Side-chain substitutions in a minibinder against a phage head-tail adaptor

The target is a predicted phage head-tail adaptor of the SPP1 family, from Paenochrobactrum. Its binding site joins a short helix near the amino terminus to neighbouring strands and loops, and is rich in arginine. All structures and binding effects described here are computed, and however plausible, none has been measured.

Target sequence: MNTLFMNAGRLRTELKLEALQPQPDDIGGYSETWHEIALIWGQIRAITSSSRFLAQRWHPETTHRITIRFSEAIQAGMRLRKDKRIFHIDAIQDADETRRYQICFVREETS

Starting minibinder, 87 residues: SEALKEEMIKKLKEKMKKKGVKSPLAIKAGTSFLEGFLNGEFENAEDEEEESELDILNNEVRKEDPDATDYYVDEVHKLYEEYRKAQ

Predicted structure:
């Protein structure tokens, strides 16, 4: 991973950060619905051979890396949305030692 | 509109200079980044691995003054949000 290219000037795509919240249903049980937590700017990159072994060793369904500013709000199990494209967050890693950026390893939901 | 785009670019330059970010390189990088948004150049969601001229420029500014890059990126995002609301 080349930290020289972890420049904030690559954060060009606006994404909705969403999380599941339980909601009571009409029959005394619960369903879960996705709720918007925040709007964030990110860089979306498809997994390449140079990044594959980091991402797919633990999460073999990872399709993309999404780089964002560091945020304590983001957690694995949330998802990022760009229009109709949905990216489920499998893992999050500090992109460098400065705590400025995070890399989300995500799986794009197929329709 | 072109007039609103020019206004946004002027606001960015003024904000950068007031913050003390006066380097011609930083101002060029910041305005080029804002122009990318205003002209719809970033509508594709996925970046390629190849570096663009803008990527090289932003990286050169980061080498000079890392805080400058973070600053103008944040301001550009804010100004682009303002631009979209006015459309």
């Amino acid at each position: 991973m080349n930290t020289l290219f972890m420049n904030a000037g690559r954060l060009r795509t606006e994404l909705k950060l969403e999380a599941l919240q339980p909601q009571p249903d009409d029959i005394g049980g619960y369903s879960e619905t996705w709720h918007e937590i925040a709007l964030i700017w990110g860089q979306i990159r498809a997994i390449t051979s140079s990044s594959r072994f980091l991402a797919q060793r633990w999460h073999p369904e990872t399709t993309h890396r999404i780089t964002i500013r560091f945020s304590e709000a983001i957690q694995a199990g949330m998802r990022l949305r760009k229009d109709k494209r949905i990216f489920h967050i499998d893992a999050i890693q500090d992109a460098d030692e400065t705590r400025r950026y995070q890399i989300c390893f995500v799986r794009e939901e197929t329709s | 509109s072109e007039a609103l785009k020019e206004e946004m670019i002027k606001k960015l330059k003024e904000k950068m200079k007031k913050k003390g970010v006066k380097s011609p390189l930083a101002i060029k990088a910041g305005t080029s980044f804002l122009e990318g948004f205003l002209n719809g150049e970033f509508e594709n969601a996925e970046d390629e691995e190849e570096e663009s001229e803008l990527d090289i420029l932003n990286n050169e500014v980061r080498k000079e003054d890392p805080d400058a890059t973070d600053y103008y990126v944040d301001e550009v995002h804010k100004l682009y949000e303002e631009y979209r609301k006015a459309q």

In the starting model, binder Phe33 and Phe37 in helix 2, Phe42 in the following loop and Asp55 in helix 3 gather around target Arg12. The loop also runs along target Gln43 and Ile44, while helix 4 meets target Ala8, Leu11, Glu14, Trp41 and Arg69. All substitutions are in the binder.

In the first trial, Asn44Gln/Asp55Glu/Arg62Leu is expected to weaken the complex relative to the starting design. Binder Asp55 forms salt bridges with target Arg10 and Arg12, whereas binder Asn44 in the loop and Arg62 in helix 3 make little or no contact. The variant cannot be placed reliably on the target. A longer acid may fit the arginines poorly, but the three effects cannot be separated.

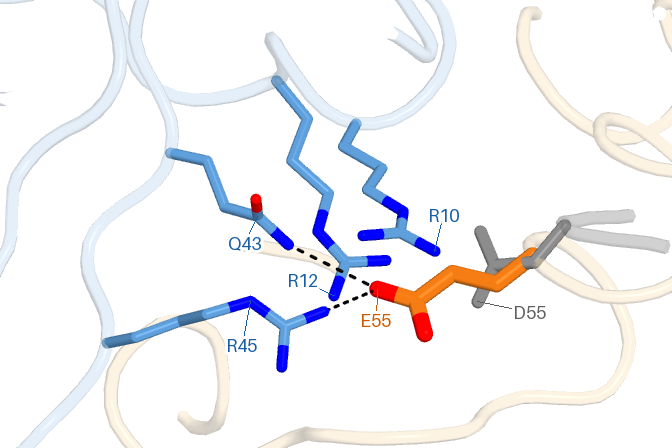
Asp55Glu, with the old side chain in gray, the new one in orange, and target Arg10, Arg12, Gln43 and Arg45 in blue. Each close-up shows one of several predicted models, with close polar atoms joined by dashes; some don't hold up in repeat predictions, and the text doesn't count them.

For Phe42Trp, the computed outcome against the starting design is essentially flat. Either ring rests against target Arg12 from the loop, so the larger indole appears to add little. The backbone hydrogen bond from binder Asn58 to target Asn7 disappears, and the substitution is not kept.

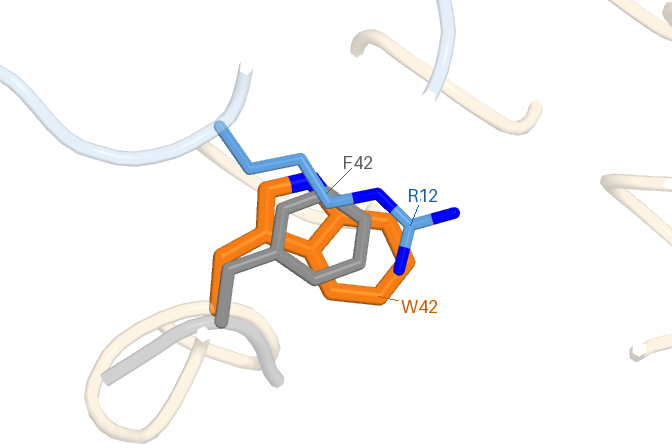
Phe42Trp beside target Arg12.

Asp47Pro makes predicted binding scarcely different and is also set aside. In the loop, the aspartate packs against and hydrogen-bonds to target Gln43, and pairs its backbone with that of target Ile44. Proline, which lacks a backbone amide hydrogen, holds no lasting contact. The contacts do not explain why this loss is tolerated.

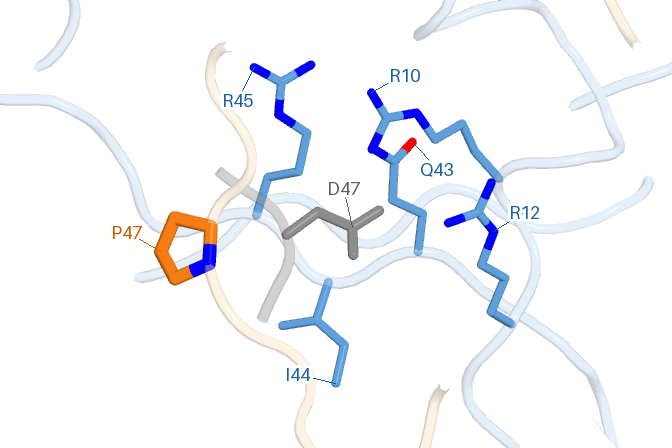
Asp47Pro with target Gln43, Ile44 and nearby arginines.

When introduced into the starting binder, Asp55Trp impairs modelled binding. A bulky neutral ring replaces the helix 3 carboxylate that pairs with target Arg10 and Arg12, and no dependable bound arrangement emerges. Together with the first trial, this suggests that a short acid suits this position.

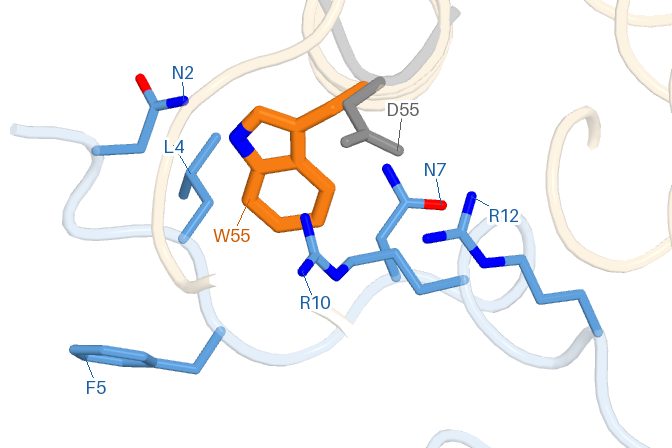
Asp55Trp with target residues including Phe5, Asn7, Arg10 and Arg12.

Phe37Tyr/Glu46Ala/Glu49Ile, compared with the starting design, is predicted to reduce affinity sharply. Binder Phe37 originally lies against target Arg12 and Trp41. In the binder loop, Glu46 hydrogen-bonds to target His64 and pairs with target Arg85, while Glu49 only grazes the surface. The variant has no reliable placement. Disturbed ring packing or loss of the salt bridge could each contribute.

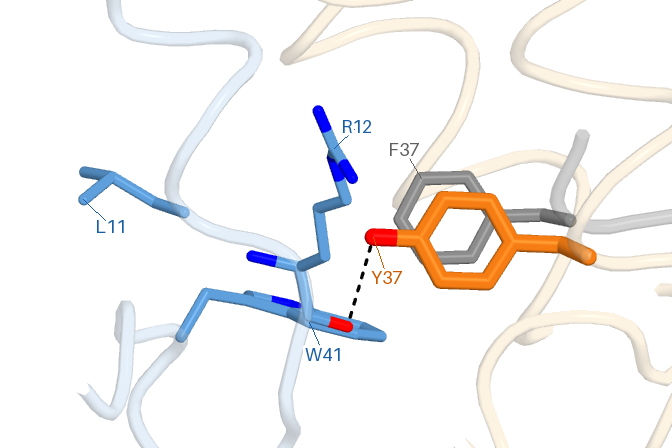
Phe37Tyr with target Leu11, Arg12 and Trp41.

Asp74Trp is expected to leave the complex about as stable as before. This helix 4 position trades a salt bridge with target Arg69 for packing against it, and binder Asp70 also loses its bridge to that arginine. Binder Glu48 and Glu50 gain backbone hydrogen bonds to target Arg10, which may compensate. The starting design remains the best design so far.

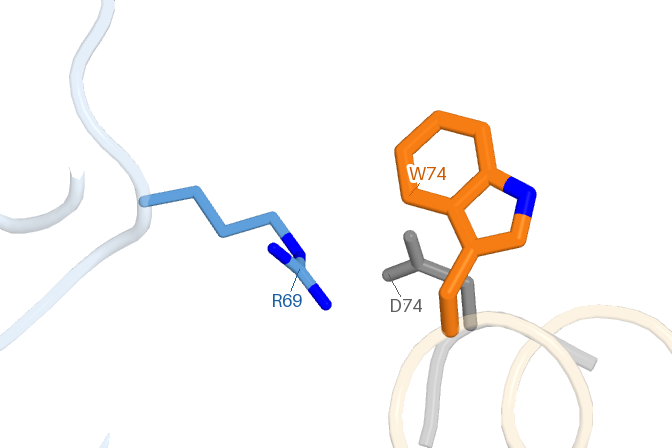
Asp74Trp beside target Arg69.

For Asp47Ser, the computed outcome is positive for binding, and the substitution is carried forward. Serine preserves the aspartate's contacts with target Gln43 and Ile44, and binder Arg62 now packs against target Phe5. A small, neutral polar residue may suit the loop's conformation better, although the unchanged local contacts do not explain the gain.

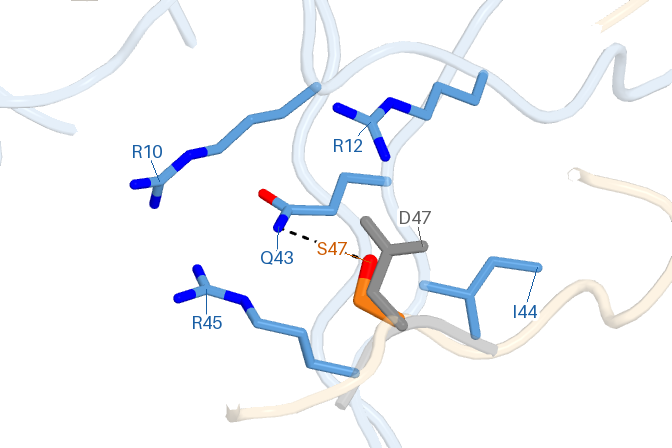
Asp47Ser with target Gln43, Ile44 and nearby arginines.

Thr69Leu, added to the Ser47 design, makes predicted binding stronger. Threonine in helix 4 hardly reaches target Asn7, whereas leucine packs against it. The longer nonpolar side chain probably fills a gap at the interface. The best design so far now carries both substitutions.

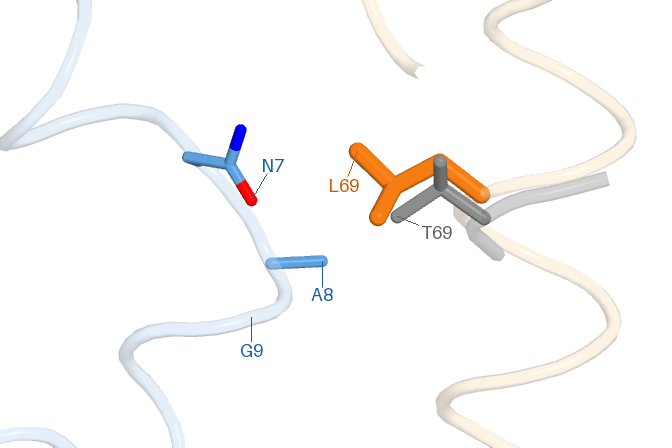
Thr69Leu with target Asn7, Ala8 and Gly9.

When introduced into this binder, Ser47Gln/Glu49Gln/Leu54Asp greatly impairs modelled binding. Binder Ser47, which by now engages target Arg10 as well as Gln43 and Ile44, gives way to a glutamine that holds none of them. Binder Ala45 also loses its backbone hydrogen bond to target Thr13. Positions 49 and 54 make little or no contact before or after, so a poorly seated loop is plausible, though any of the substitutions could cause it.

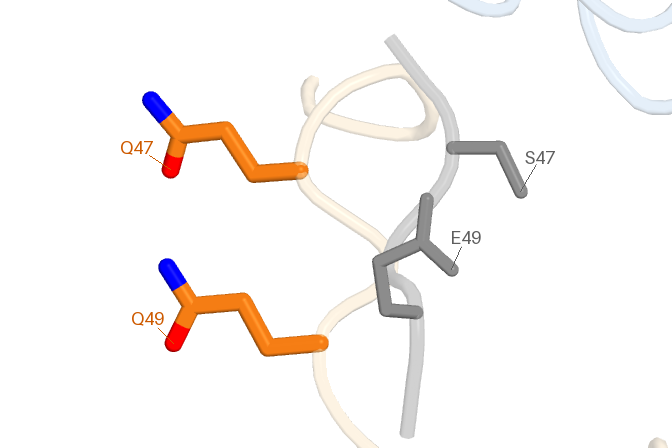
Ser47Gln and Glu49Gln, with the old binder laid onto the new pose and no target residue close enough to draw.

Glu49Thr/Asn58Ser/Asn59Tyr, compared with the best design so far, is predicted to lower affinity substantially. In binder helix 3, Ser58 hydrogen-bonds to target Asn7 in place of the earlier backbone bond, and Tyr59 gains packing on target Phe5. Position 49 stays out of contact. These changes hardly account for the drop, though the bond from binder Ala45 to target Thr13 is again lost.

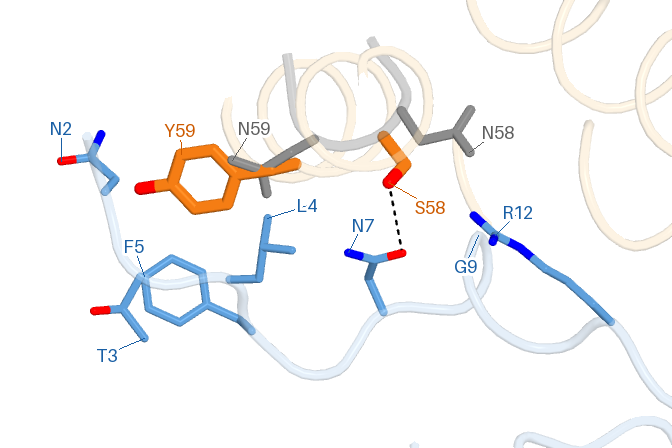
Asn59Tyr and Asn58Ser with target residues including Phe5 and Asn7.

His77Gln is expected to weaken the complex. From helix 4, both side chains hydrogen-bond to the backbone of target Leu11 and touch target Trp41, but only histidine also packs against Leu11. Its flat ring seems to supply a fit that a flexible amide cannot, and histidine stays.

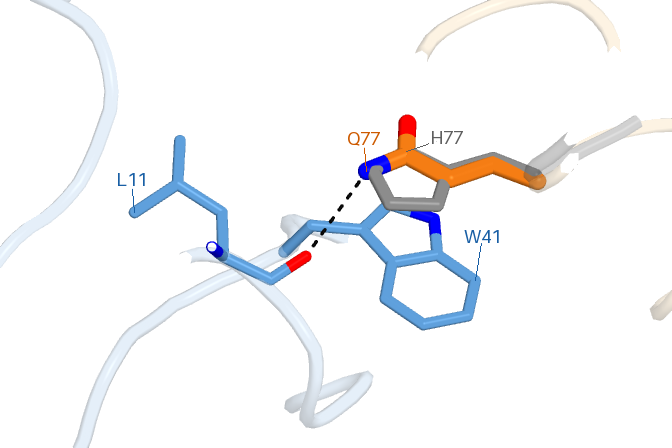
His77Gln with target Leu11 and Trp41.

For Glu46Gln/Ser47Arg/Val73Glu, the computed outcome is strongly negative for binding. In helix 4, position 73 exchanges packing on target Ala8 for packing on target Leu11, a salt bridge with target Arg69 and a hydrogen bond to target Tyr101. The binder shifts, however, and its residues 46 and 47 disengage, while its Ala45 and Asn58 lose their backbone bonds to the target. Attractive new contacts on the helix apparently cannot make up for releasing the loop.

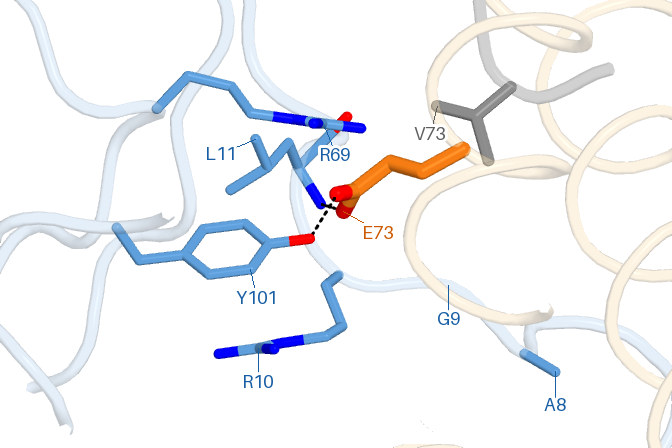
Val73Glu with target residues including Ala8, Leu11, Arg69 and Tyr101.

Ala45Met/Ser47Trp/Glu48Trp makes predicted binding much weaker. The original loop residues form backbone hydrogen bonds with target Thr13, Ile44 and Arg10, respectively, and all these bonds vanish. The replacements at most brush the target. Their combined bulk may prevent the loop's backbone from approaching closely enough.

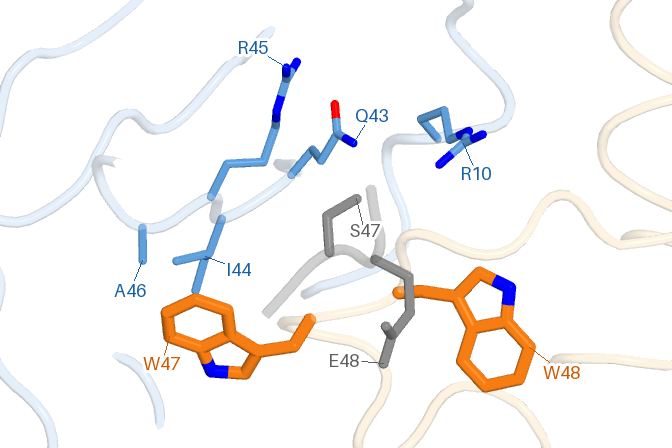
Ser47Trp and Glu48Trp with target Arg10 and Gln43 through Ala46.

When introduced into the best design so far, Phe33Tyr has no appreciable effect on modelled binding. The helix 2 ring still lies against target Gly9 and Arg12, and tyrosine adds a hydrogen bond to the backbone of target Leu11. That bond may merely repay the cost of removing water from the hydroxyl. Phenylalanine is retained.

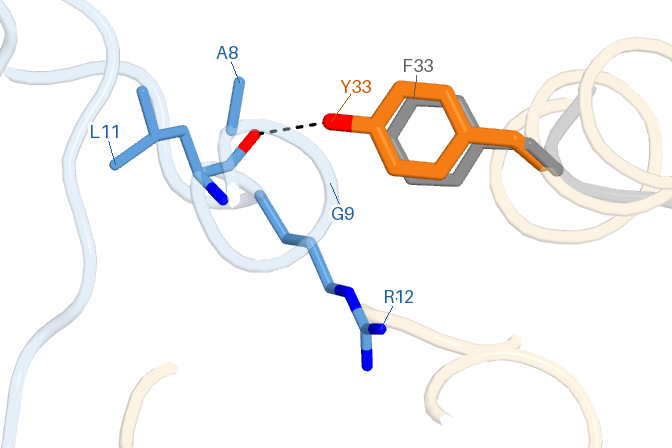
Phe33Tyr with target Ala8, Gly9, Leu11 and Arg12.

Phe42Tyr, compared with the same design, is predicted to roughly preserve affinity and is not adopted. Like phenylalanine and tryptophan, tyrosine packs against target Arg12. This loop position seems indifferent to which of these aromatic faces it offers the arginine.

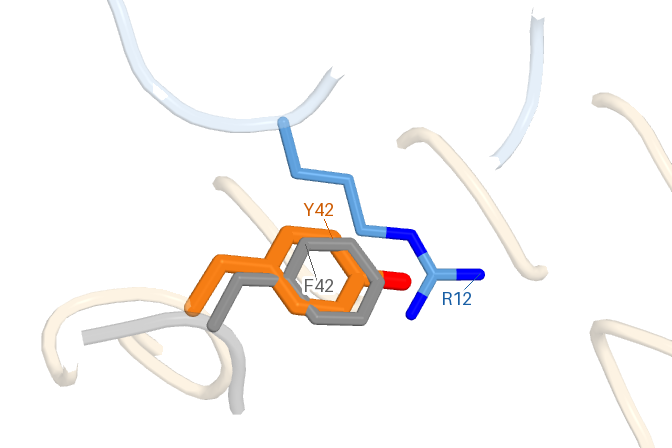
Phe42Tyr beside target Arg12.

Lys22Thr/Arg62Asp/Glu81Arg is expected to strengthen the complex, and all three substitutions are carried forward. In binder helix 4, Glu81 sits near the like charge of target Glu14, whereas arginine forms a salt bridge with it and packs against target Trp41. Loop position 22 remains out of contact, and position 62 touches target Asn7 as either residue. Binder Leu69 gains packing on target Ala8, while binder Asn58 loses its backbone bond. Turning repulsion into attraction is a likely explanation, but no variant isolates it.

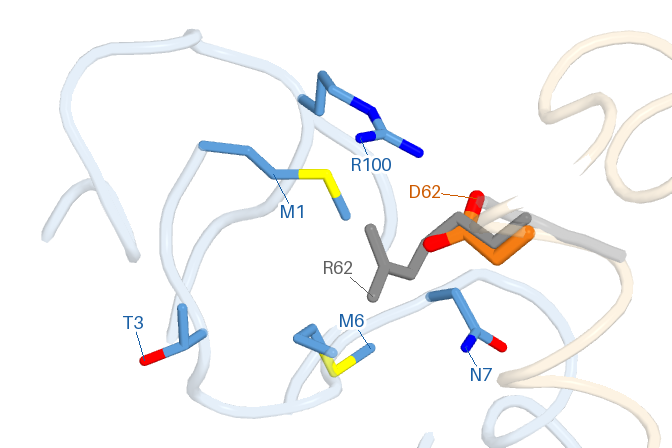
Arg62Asp with target residues including Met6, Asn7 and Arg100.

For Phe37Tyr alone, the computed outcome against this updated design is strongly negative. Phenylalanine packs against target Arg12 and Trp41, but the tyrosine variant finds no trustworthy placement. The site may lack either room or a polar partner for the hydroxyl. This substitution could therefore explain the fifth trial, without showing that its companions there are harmless.

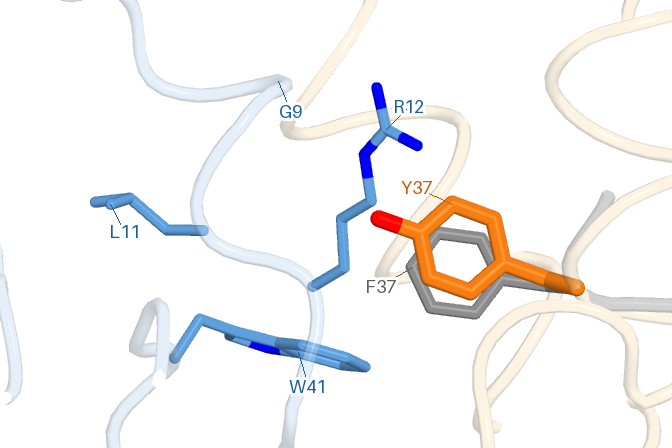
Phe37Tyr with target Gly9, Leu11, Arg12 and Trp41.

Glu46Gln/Leu54Arg/Asp55Glu makes predicted binding weaker. Binder Gln46 loses the glutamate's contacts with target His64 and Arg85, binder Glu55 pairs with target Arg10 instead of Arg12, and position 54 gives up a marginal contact. Binder Ala45 and Ser47 also lose their backbone bonds to the target. Charge at 46 and side-chain length at 55 may both matter, though this trial cannot distinguish them.

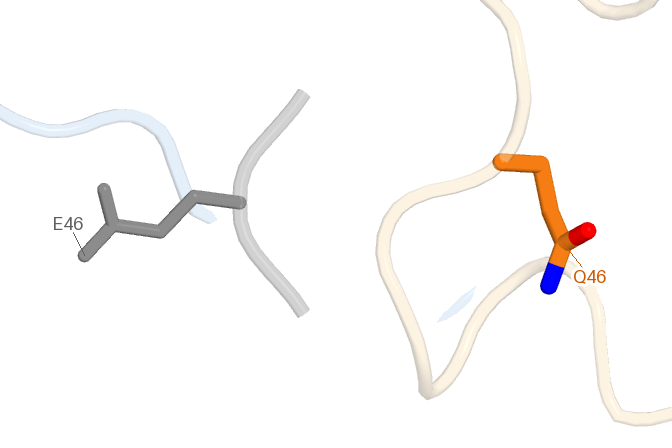
Glu46Gln, with the old binder laid onto the new pose and no target residue close enough to draw.

The best design overall carries Lys22Thr/Asp47Ser/Arg62Asp/Thr69Leu/Glu81Arg. It is predicted to bind far better than the starting design, and its interface is modelled with confidence.

Final sequence: SEALKEEMIKKLKEKMKKKGVTSPLAIKAGTSFLEGFLNGEFENAESEEEESELDILNNEVDKEDPDALDYYVDEVHKLYREYRKAQ

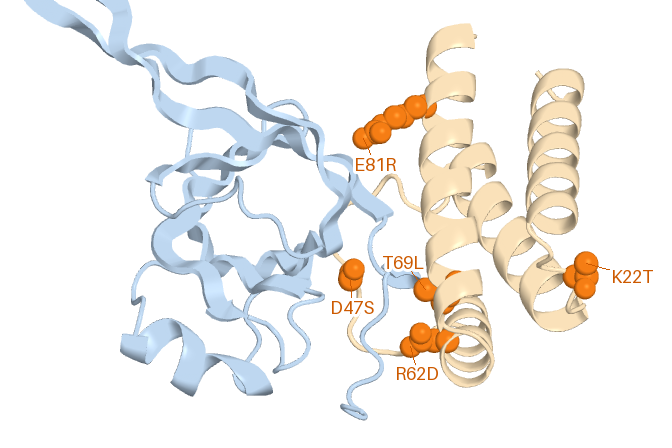
The whole final complex, with the target in pale blue, the binder in pale orange and side chains that differ from the start as orange spheres.

The predictions favor a binder that surrounds target Arg12 with aromatic rings at positions 33, 37 and 42 and a short acid at 55. Position 33 tolerates tyrosine and position 42 accepts tyrosine or tryptophan, but tyrosine at 37 and tryptophan at 55 are disfavored. Along helix 4, they favor leucine at 69 against target Asn7 and Ala8, and histidine at 77 against target Leu11 and Trp41. The best model also offers arginines at 81 and 84 to target Glu14 and aspartates at 70 and 74 to target Arg69, although the latter salt bridges appear replaceable.

In the binder loop, the predictions favor serine at 47 and, on evidence from combined substitutions only, glutamate at 46 facing target His64 and Arg85. Combinations that add bulk to this loop or break the backbone bond from binder Ala45 to target Thr13 are best avoided, since they accompany weaker predicted binding even when new contacts form elsewhere.